Client: The target is a universal stress protein from Dactylosporangium: MPVAVVRGRPDPSIGPVVAGVDGSASGDTALGVAFEAARARGRVLVAVRAYPEEGGDETVERAALEESLATWRTKYPDVPVAPQVAAGRPAAVLVDASRTATLLVVGSRGHGGFAGLLLGSVGQQLMHHADCPVIIAH

My starting design is a 68-residue minibinder: MEVYRLDDDGRLLDADGRPVPDDELARYIARLIREVRDFRAVAAFRRIDDRTTLKAYFRGDEIIVEII

Modelled complex:
Amino acid sequence: MPVAVVRGRPDPSIGPVVAGVDGSASGDTALGVAFEAARARGRVLVAVRAYPEEGGDETVERAALEESLATWRTKYPDVPVAPQVAAGRPAAVLVDASRTATLLVVGSRGHGGFAGLLLGSVGQQLMHHADCPVIIAH
Amino acid sequence: MEVYRLDDDGRLLDADGRPVPDDELARYIARLIREVRDFRAVAAFRRIDDRTTLKAYFRGDEIIVEII
Repeated sequence: MPVAVVRGRPDPSIGPVVAGVDGSASGDTALGVAFEAARARGRVLVAVRAYPEEGGDETVERAALEESLATWRTKYPDVPVAPQVAAGRPAAVLVDASRTATLLVVGSRGHGGFAGLLLGSVGQQLMHHADCPVIIAH
Repeated sequence: MEVYRLDDDGRLLDADGRPVPDDELARYIARLIREVRDFRAVAAFRRIDDRTTLKAYFRGDEIIVEII
């Protein structure tokens, strides 16, 4: 191992690309960016969909995630994809995923985005807490 | 607020257009500029320590990096 260790958090060069997938238009754009980034880096894409611990149905959420992935898989057949659903708040789930990711990609806003908002609450929490680079897509 | 740019050859330039030494921070900055450029991102962020986050985004046709 090299002795000259990076001060602060090292640039994570070996983890997957992680995408936050929430079914919104900006989330779908983010998913496309994540596919291209994973292809360009030769990495696995981990597509993460968070759902509420109460009232959530893992099977329903996994089906929604697979629906979001379907078209992108045909455009990027060589990108390995690991779909994941996780019970929890989206920001917390994604902050945790960032600890092993080389790159995290999320949409600029979630469901019901408000015109004039540039960065949703998930993006703001990732800006402050993520352990890898974060791309905000529109 | 620090302002940086990437030239056509991929070399990092400071606000005065001077080459930035190729150190670890310069590599983080250059990576963020490439991410914004390649994917037309609204913004890209990289937290580099407990007090410092890099933000890259388009301002007009230029990609700007700020330390926040």

How does it sit on the target?

Consultant: The predictions cannot place it reliably. All structures and outcomes here are computed, with no experimental measurement behind them.

Client: What does R47K, in the binder's third strand, do?

Consultant: It ranks about the same, so the start remains the current lead. Exchanging one positive side chain for another leaves the placement unresolved.

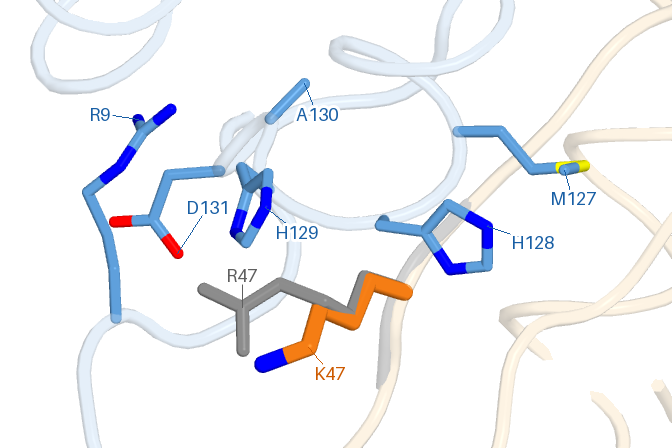
R47K is shown near target His128 and Asp131, with the old side chain gray, the new one orange and target residues blue. In every panel, a dashed line is a polar contact in that particular model; the text follows the consensus of the predictions, so the two can differ.

Client: And E35Q, in the first helix?

Consultant: Predicted binding is stronger, and the change is kept. The binder now has a defined position: its Gln35 rests against target Ile135, and its third strand forms backbone hydrogen bonds with target Val134 and Ile136. A neutral amide may suit that hydrophobic neighbor better than an equally long acid.

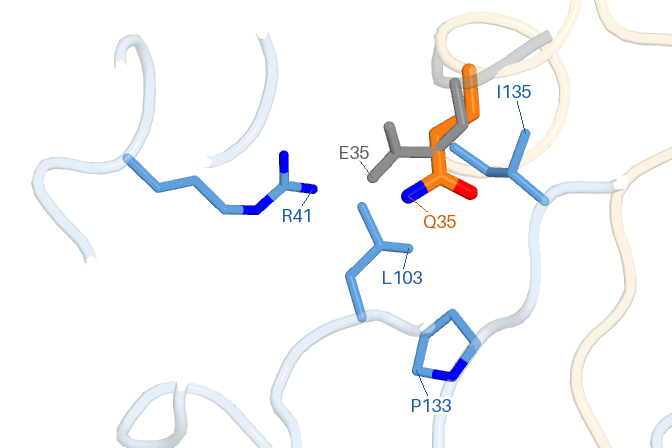
E35Q is shown beside target Arg41 and Ile135.

Client: What about Q35V at the same spot?

Consultant: That ranks worse than the current lead. Gln35's contact with target Ile135 gives way to an uncertain placement, perhaps because valine is short, branched and less comfortable in a helix.

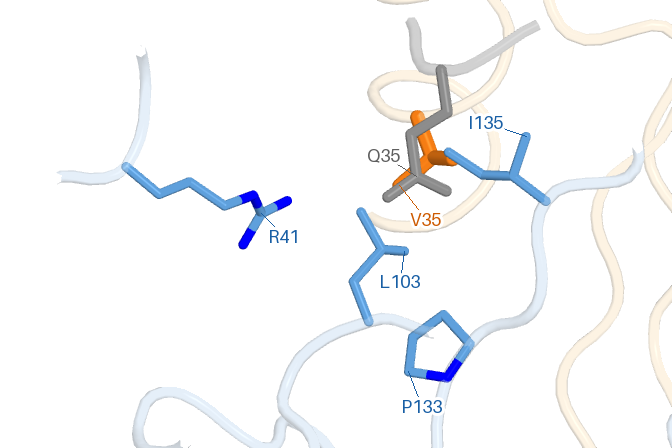
Q35V appears with target Leu103 and Ile135.

Client: How do E24D and F39H in the helix fare with V42S in the third strand?

Consultant: Predicted binding is weaker, with no dependable pose. In the current lead, Glu24 touches target Val6, Phe39 lies against the target helix at Val33, Glu36 and Ala37, and Val42 meets target Leu118, Ile136 and His138. Making two hydrophobic contacts polar is a plausible cause, though no change is isolated.

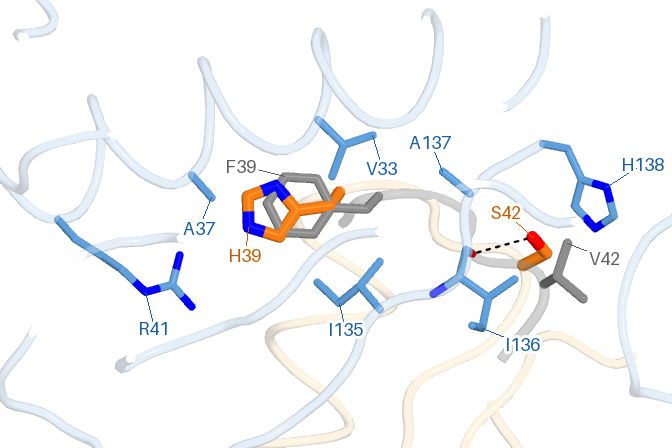
V42S and F39H are drawn with target Val33, Ala37 and Ile136.

Client: And E24I with A44W, in the third strand?

Consultant: The pair ranks far worse and loses its defined position. Binder Ala44 only grazes target Val134 and Ile135, but there may be no room for tryptophan beside the paired strands. Replacing Glu24, next to target Val6, could also matter.

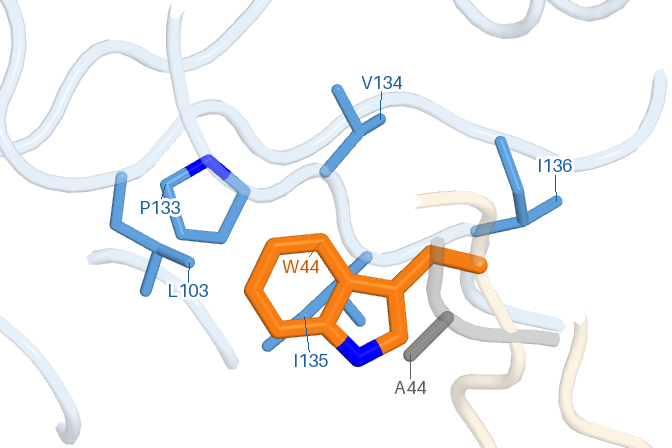
A44W is laid onto the earlier design's pose, near target Val134 and Ile135.

Client: What does F45H do, one residue along?

Consultant: Predicted binding is much weaker, and the pose is unresolved. Binder Phe45 nestles against target Met127, Val134 and Ile136, a greasy patch that probably suits the smaller, more polar histidine poorly.

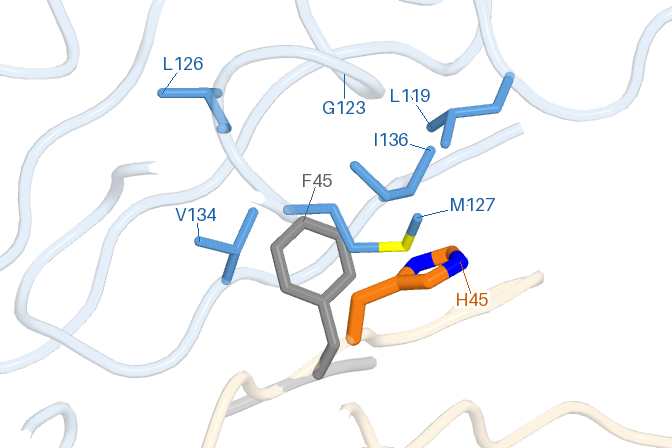
F45H is shown among target Met127, Val134 and Ile136.

Client: How about A43M and D49E, both on that strand?

Consultant: This trial ranks far worse, without a reliable placement. Binder Ala43 shares a backbone hydrogen bond with target Ile136, while Asp49 touches target Arg7. Either longer side chain might disturb the fit.

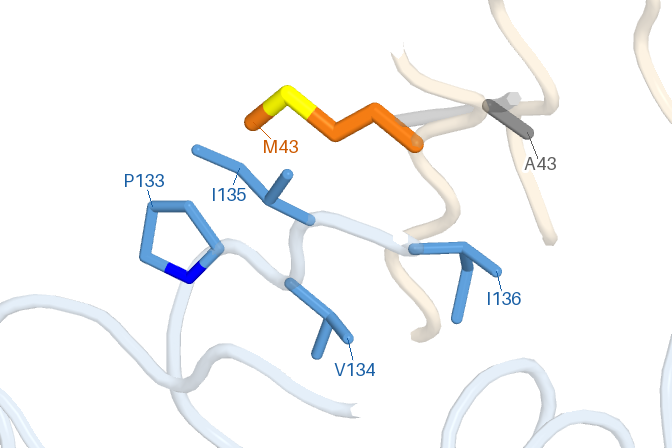
A43M is overlaid on the earlier design's pose, beside target Ile135 and Ile136.

Client: Suppose the helix takes E24K and Y28R, and the strand A44S?

Consultant: Predicted binding is far weaker. Binder Glu24 and Tyr28 both lean on target Val6, and Ala44 skims the target strand. The variant has no settled position, so contacts cannot show whether added positive charge or the polar serine is responsible.

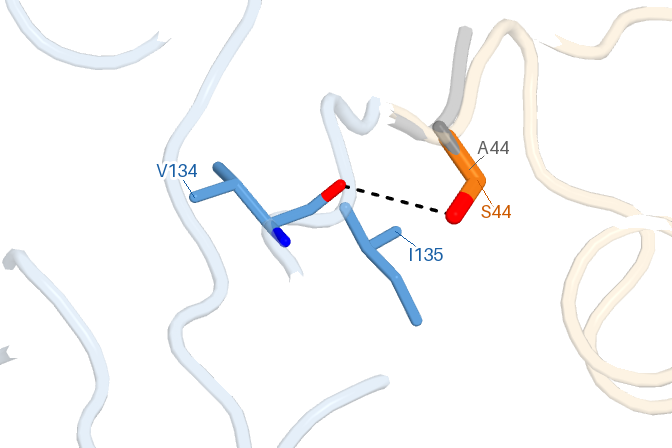
A44S appears next to target Val134 and Ile135.

Client: And F39W alone?

Consultant: It ranks far worse and cannot be placed confidently. Binder Phe39 fits among target Val33, Glu36, Ala37 and Ile135. Tryptophan is also aromatic, so its size or shape is the likely problem.

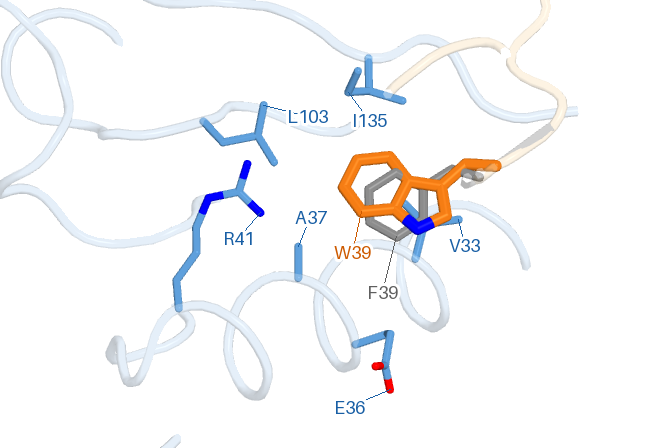
F39W is drawn with target Val33, Glu36, Ala37 and Ile135.

Client: What comes of V42L, R46I and D49E, all in the third strand?

Consultant: Together they rank worse, leaving the pose uncertain. Binder Arg46 touches target Pro133 and hydrogen-bonds to the backbone of target Arg9, which isoleucine's side chain cannot do. The other changes may also upset the fit at target Ile136 and Arg7.

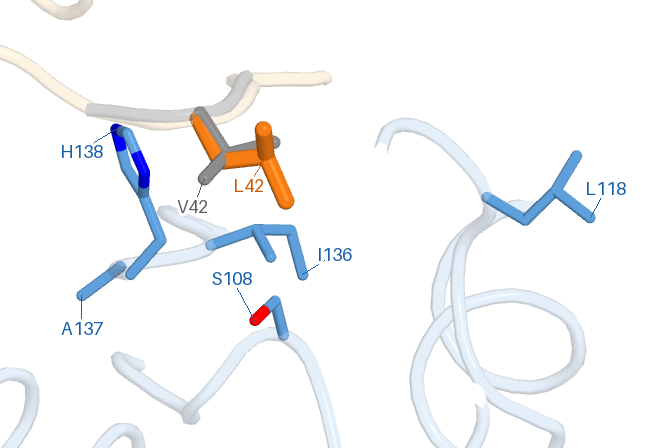
V42L is shown with target Leu118, Ile136 and His138.

Client: And Y28L, F45L and R47Q?

Consultant: Predicted binding is much weaker, and no clear pose emerges. The binder gives up aromatic rings against target Val6 and Met127, along with Arg47's salt bridge to target Asp131. Any of those losses could contribute.

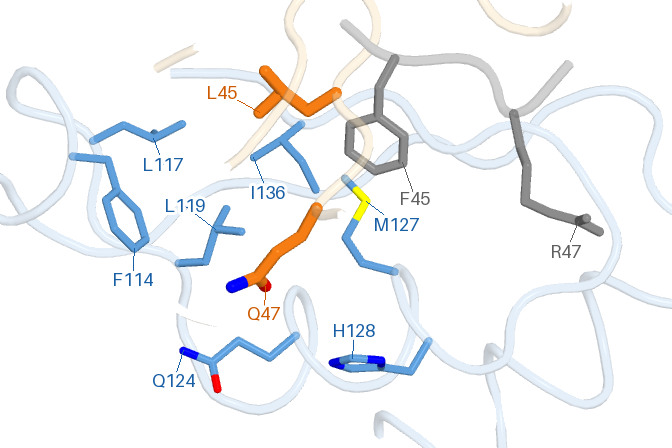
F45L and R47Q appear near target Leu119, Met127 and His128.

Client: What if Y28R is paired with R46Y?

Consultant: That ranks better and becomes the current lead. Where Tyr28 touched target Val6, Arg28 hydrogen-bonds to the backbone of target Arg9, a role binder Arg46 held. Tyr46 lies against target Cys132 as well as Pro133. This handover may outweigh binder Glu24 nearing the like-charged target Asp11 and Phe45 losing its packing against target Val134, but neither change earns the credit alone.

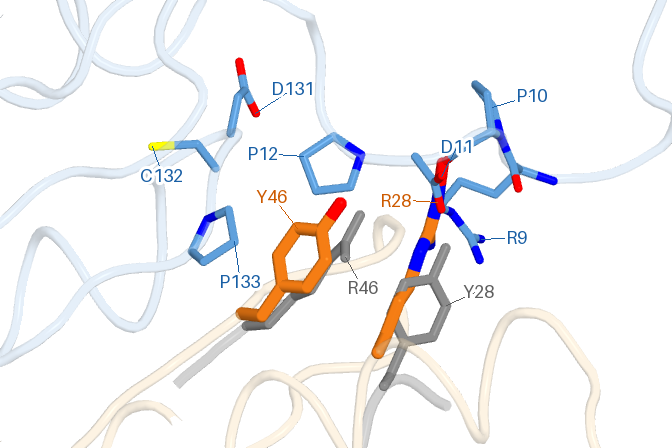
R46Y and Y28R are drawn with target Arg9, Cys132 and Pro133.

Client: How does V65A, in the fifth strand, fare?

Consultant: It ranks far better and is carried forward. Neither valine nor alanine here holds a steady contact with the target. Elsewhere, binder Asp49 now touches target Gly8, but the contacts do not explain so large a gain.

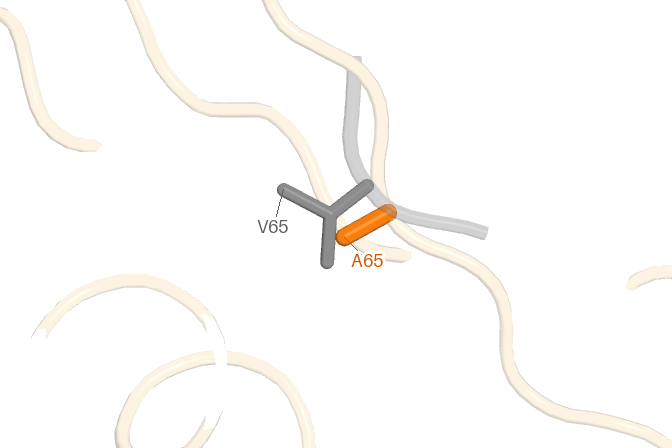
V65A is shown with no target residue close enough to draw.

Client: What about F39V with F45W?

Consultant: Predicted binding is far weaker, and the placement becomes unreliable. Valine may underfill Phe39's site on the target helix, while tryptophan may crowd target Leu119, Met127 and Ile136, where Phe45 sits.

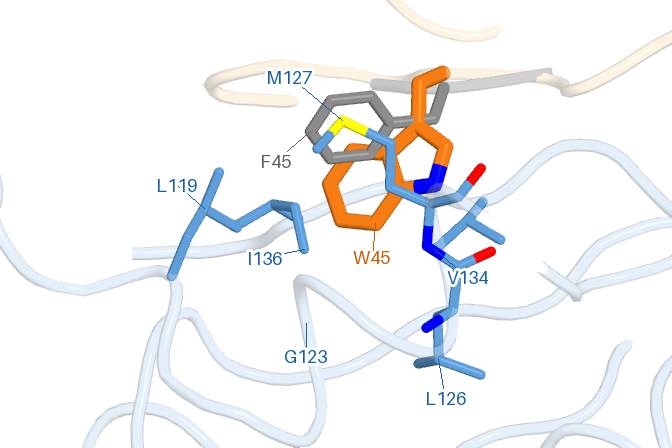
F45W appears among target Leu119, Met127 and Ile136.

Client: And Q35D and D49N, with A41P in the loop before the third strand?

Consultant: Predicted binding is stronger, so all three join the current lead. Position 35 trades contact with target Ile135 for a salt bridge to target Arg41. Pro41 rests on that isoleucine, which Ala41 only brushed. Position 49 swaps contact with target Gly8 for a hydrogen bond to the backbone of target Val5.

Binder Tyr4, Val20 and Leu25 also gather on target Met1, and Glu24 is no longer close to target Asp11. However, Phe39 loses target Ile135, and Tyr46 loses a hydrogen bond to target Asp11. An acid at 35 may work here, unlike the original glutamate, because it is shorter or its surroundings have changed.

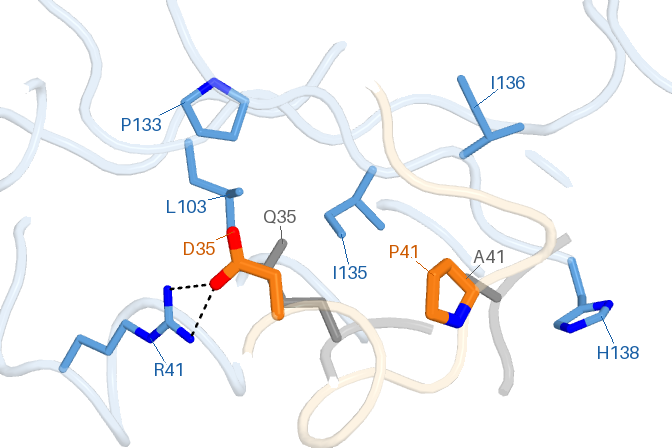
Q35D and A41P are shown with target Arg41 and Ile135.

Client: What do R31H and L32F in the helix do alongside P41V?

Consultant: They rank far worse, with no trustworthy pose. Binder Arg31 hydrogen-bonds to the backbone of target Thr102 and touches target Pro133, which Leu32 scarcely reaches. Histidine may fall short, phenylalanine may crowd, or valine may loosen the loop at target Ile135.

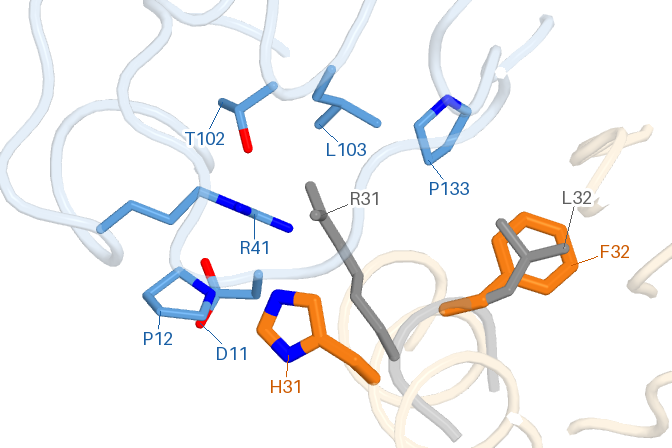
R31H and L32F are drawn near target Thr102 and Pro133.

Client: And R31E with A44F?

Consultant: Predicted binding is much weaker, and the binder's position is unclear. Glutamate would remove the repulsion between binder Arg31 and target Arg41, but cannot donate the hydrogen bond to target Thr102. Phenylalanine may also be too bulky where Ala44 skims the target strand.

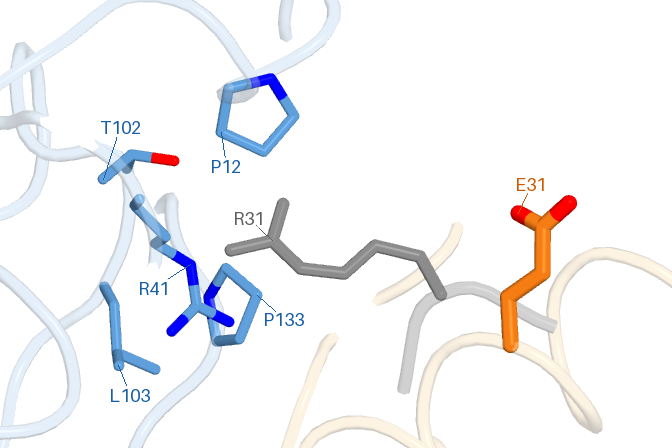
R31E appears with target Arg41, Thr102 and Pro133.

Client: Which design ranks best overall?

Consultant: The one carrying Y28R, E35D (by way of glutamine), A41P, R46Y, D49N and V65A. It ranks far better than the start and has a confidently predicted interface. Its sequence is: MEVYRLDDDGRLLDADGRPVPDDELARRIARLIRDVRDFRPVAAFYRINDRTTLKAYFRGDEIIAEII

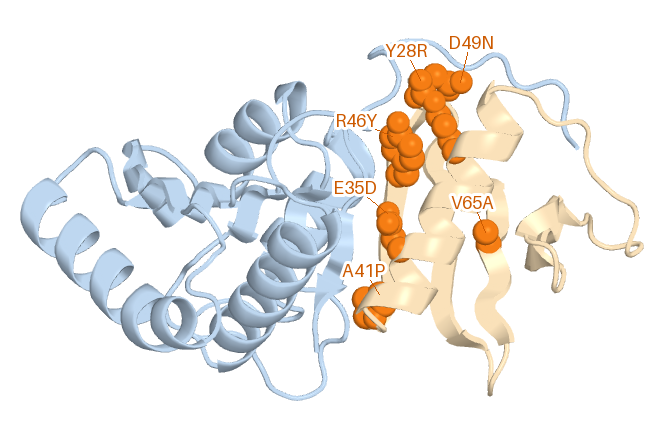
The whole final complex shows the target in pale blue and the binder in pale orange, with side chains that differ from the start as orange spheres.

Client: So what does this target want from a binder?

Consultant: The predictions favor a strand whose backbone, at binder positions 42, 43 and 45, pairs with target Val134 and Ile136. Beside it they favor hydrophobic side chains of matching size: Phe39 against the target helix and Phe45 against target Met127, each supported by a single change, and more tentatively Val42, Ala43 and Ala44.

Around that core, the favored binder uses Arg28, Arg31 and Asn49 to hydrogen-bond to target backbone, and the rings of Pro41 and Tyr46 to cover target Ile135 and Pro133. Its Asp35 and Asp38 pair with target Arg41, and its Arg47 with target Asp131. These preferences rest on modelled contacts and combined changes. Alanine is favored at 65, although it lies outside the interface.

The predictions argue against valine at 35, tryptophan at 39 and histidine at 45, and, less directly, against added bulk at 43 or 44 and removing the arginine at 31.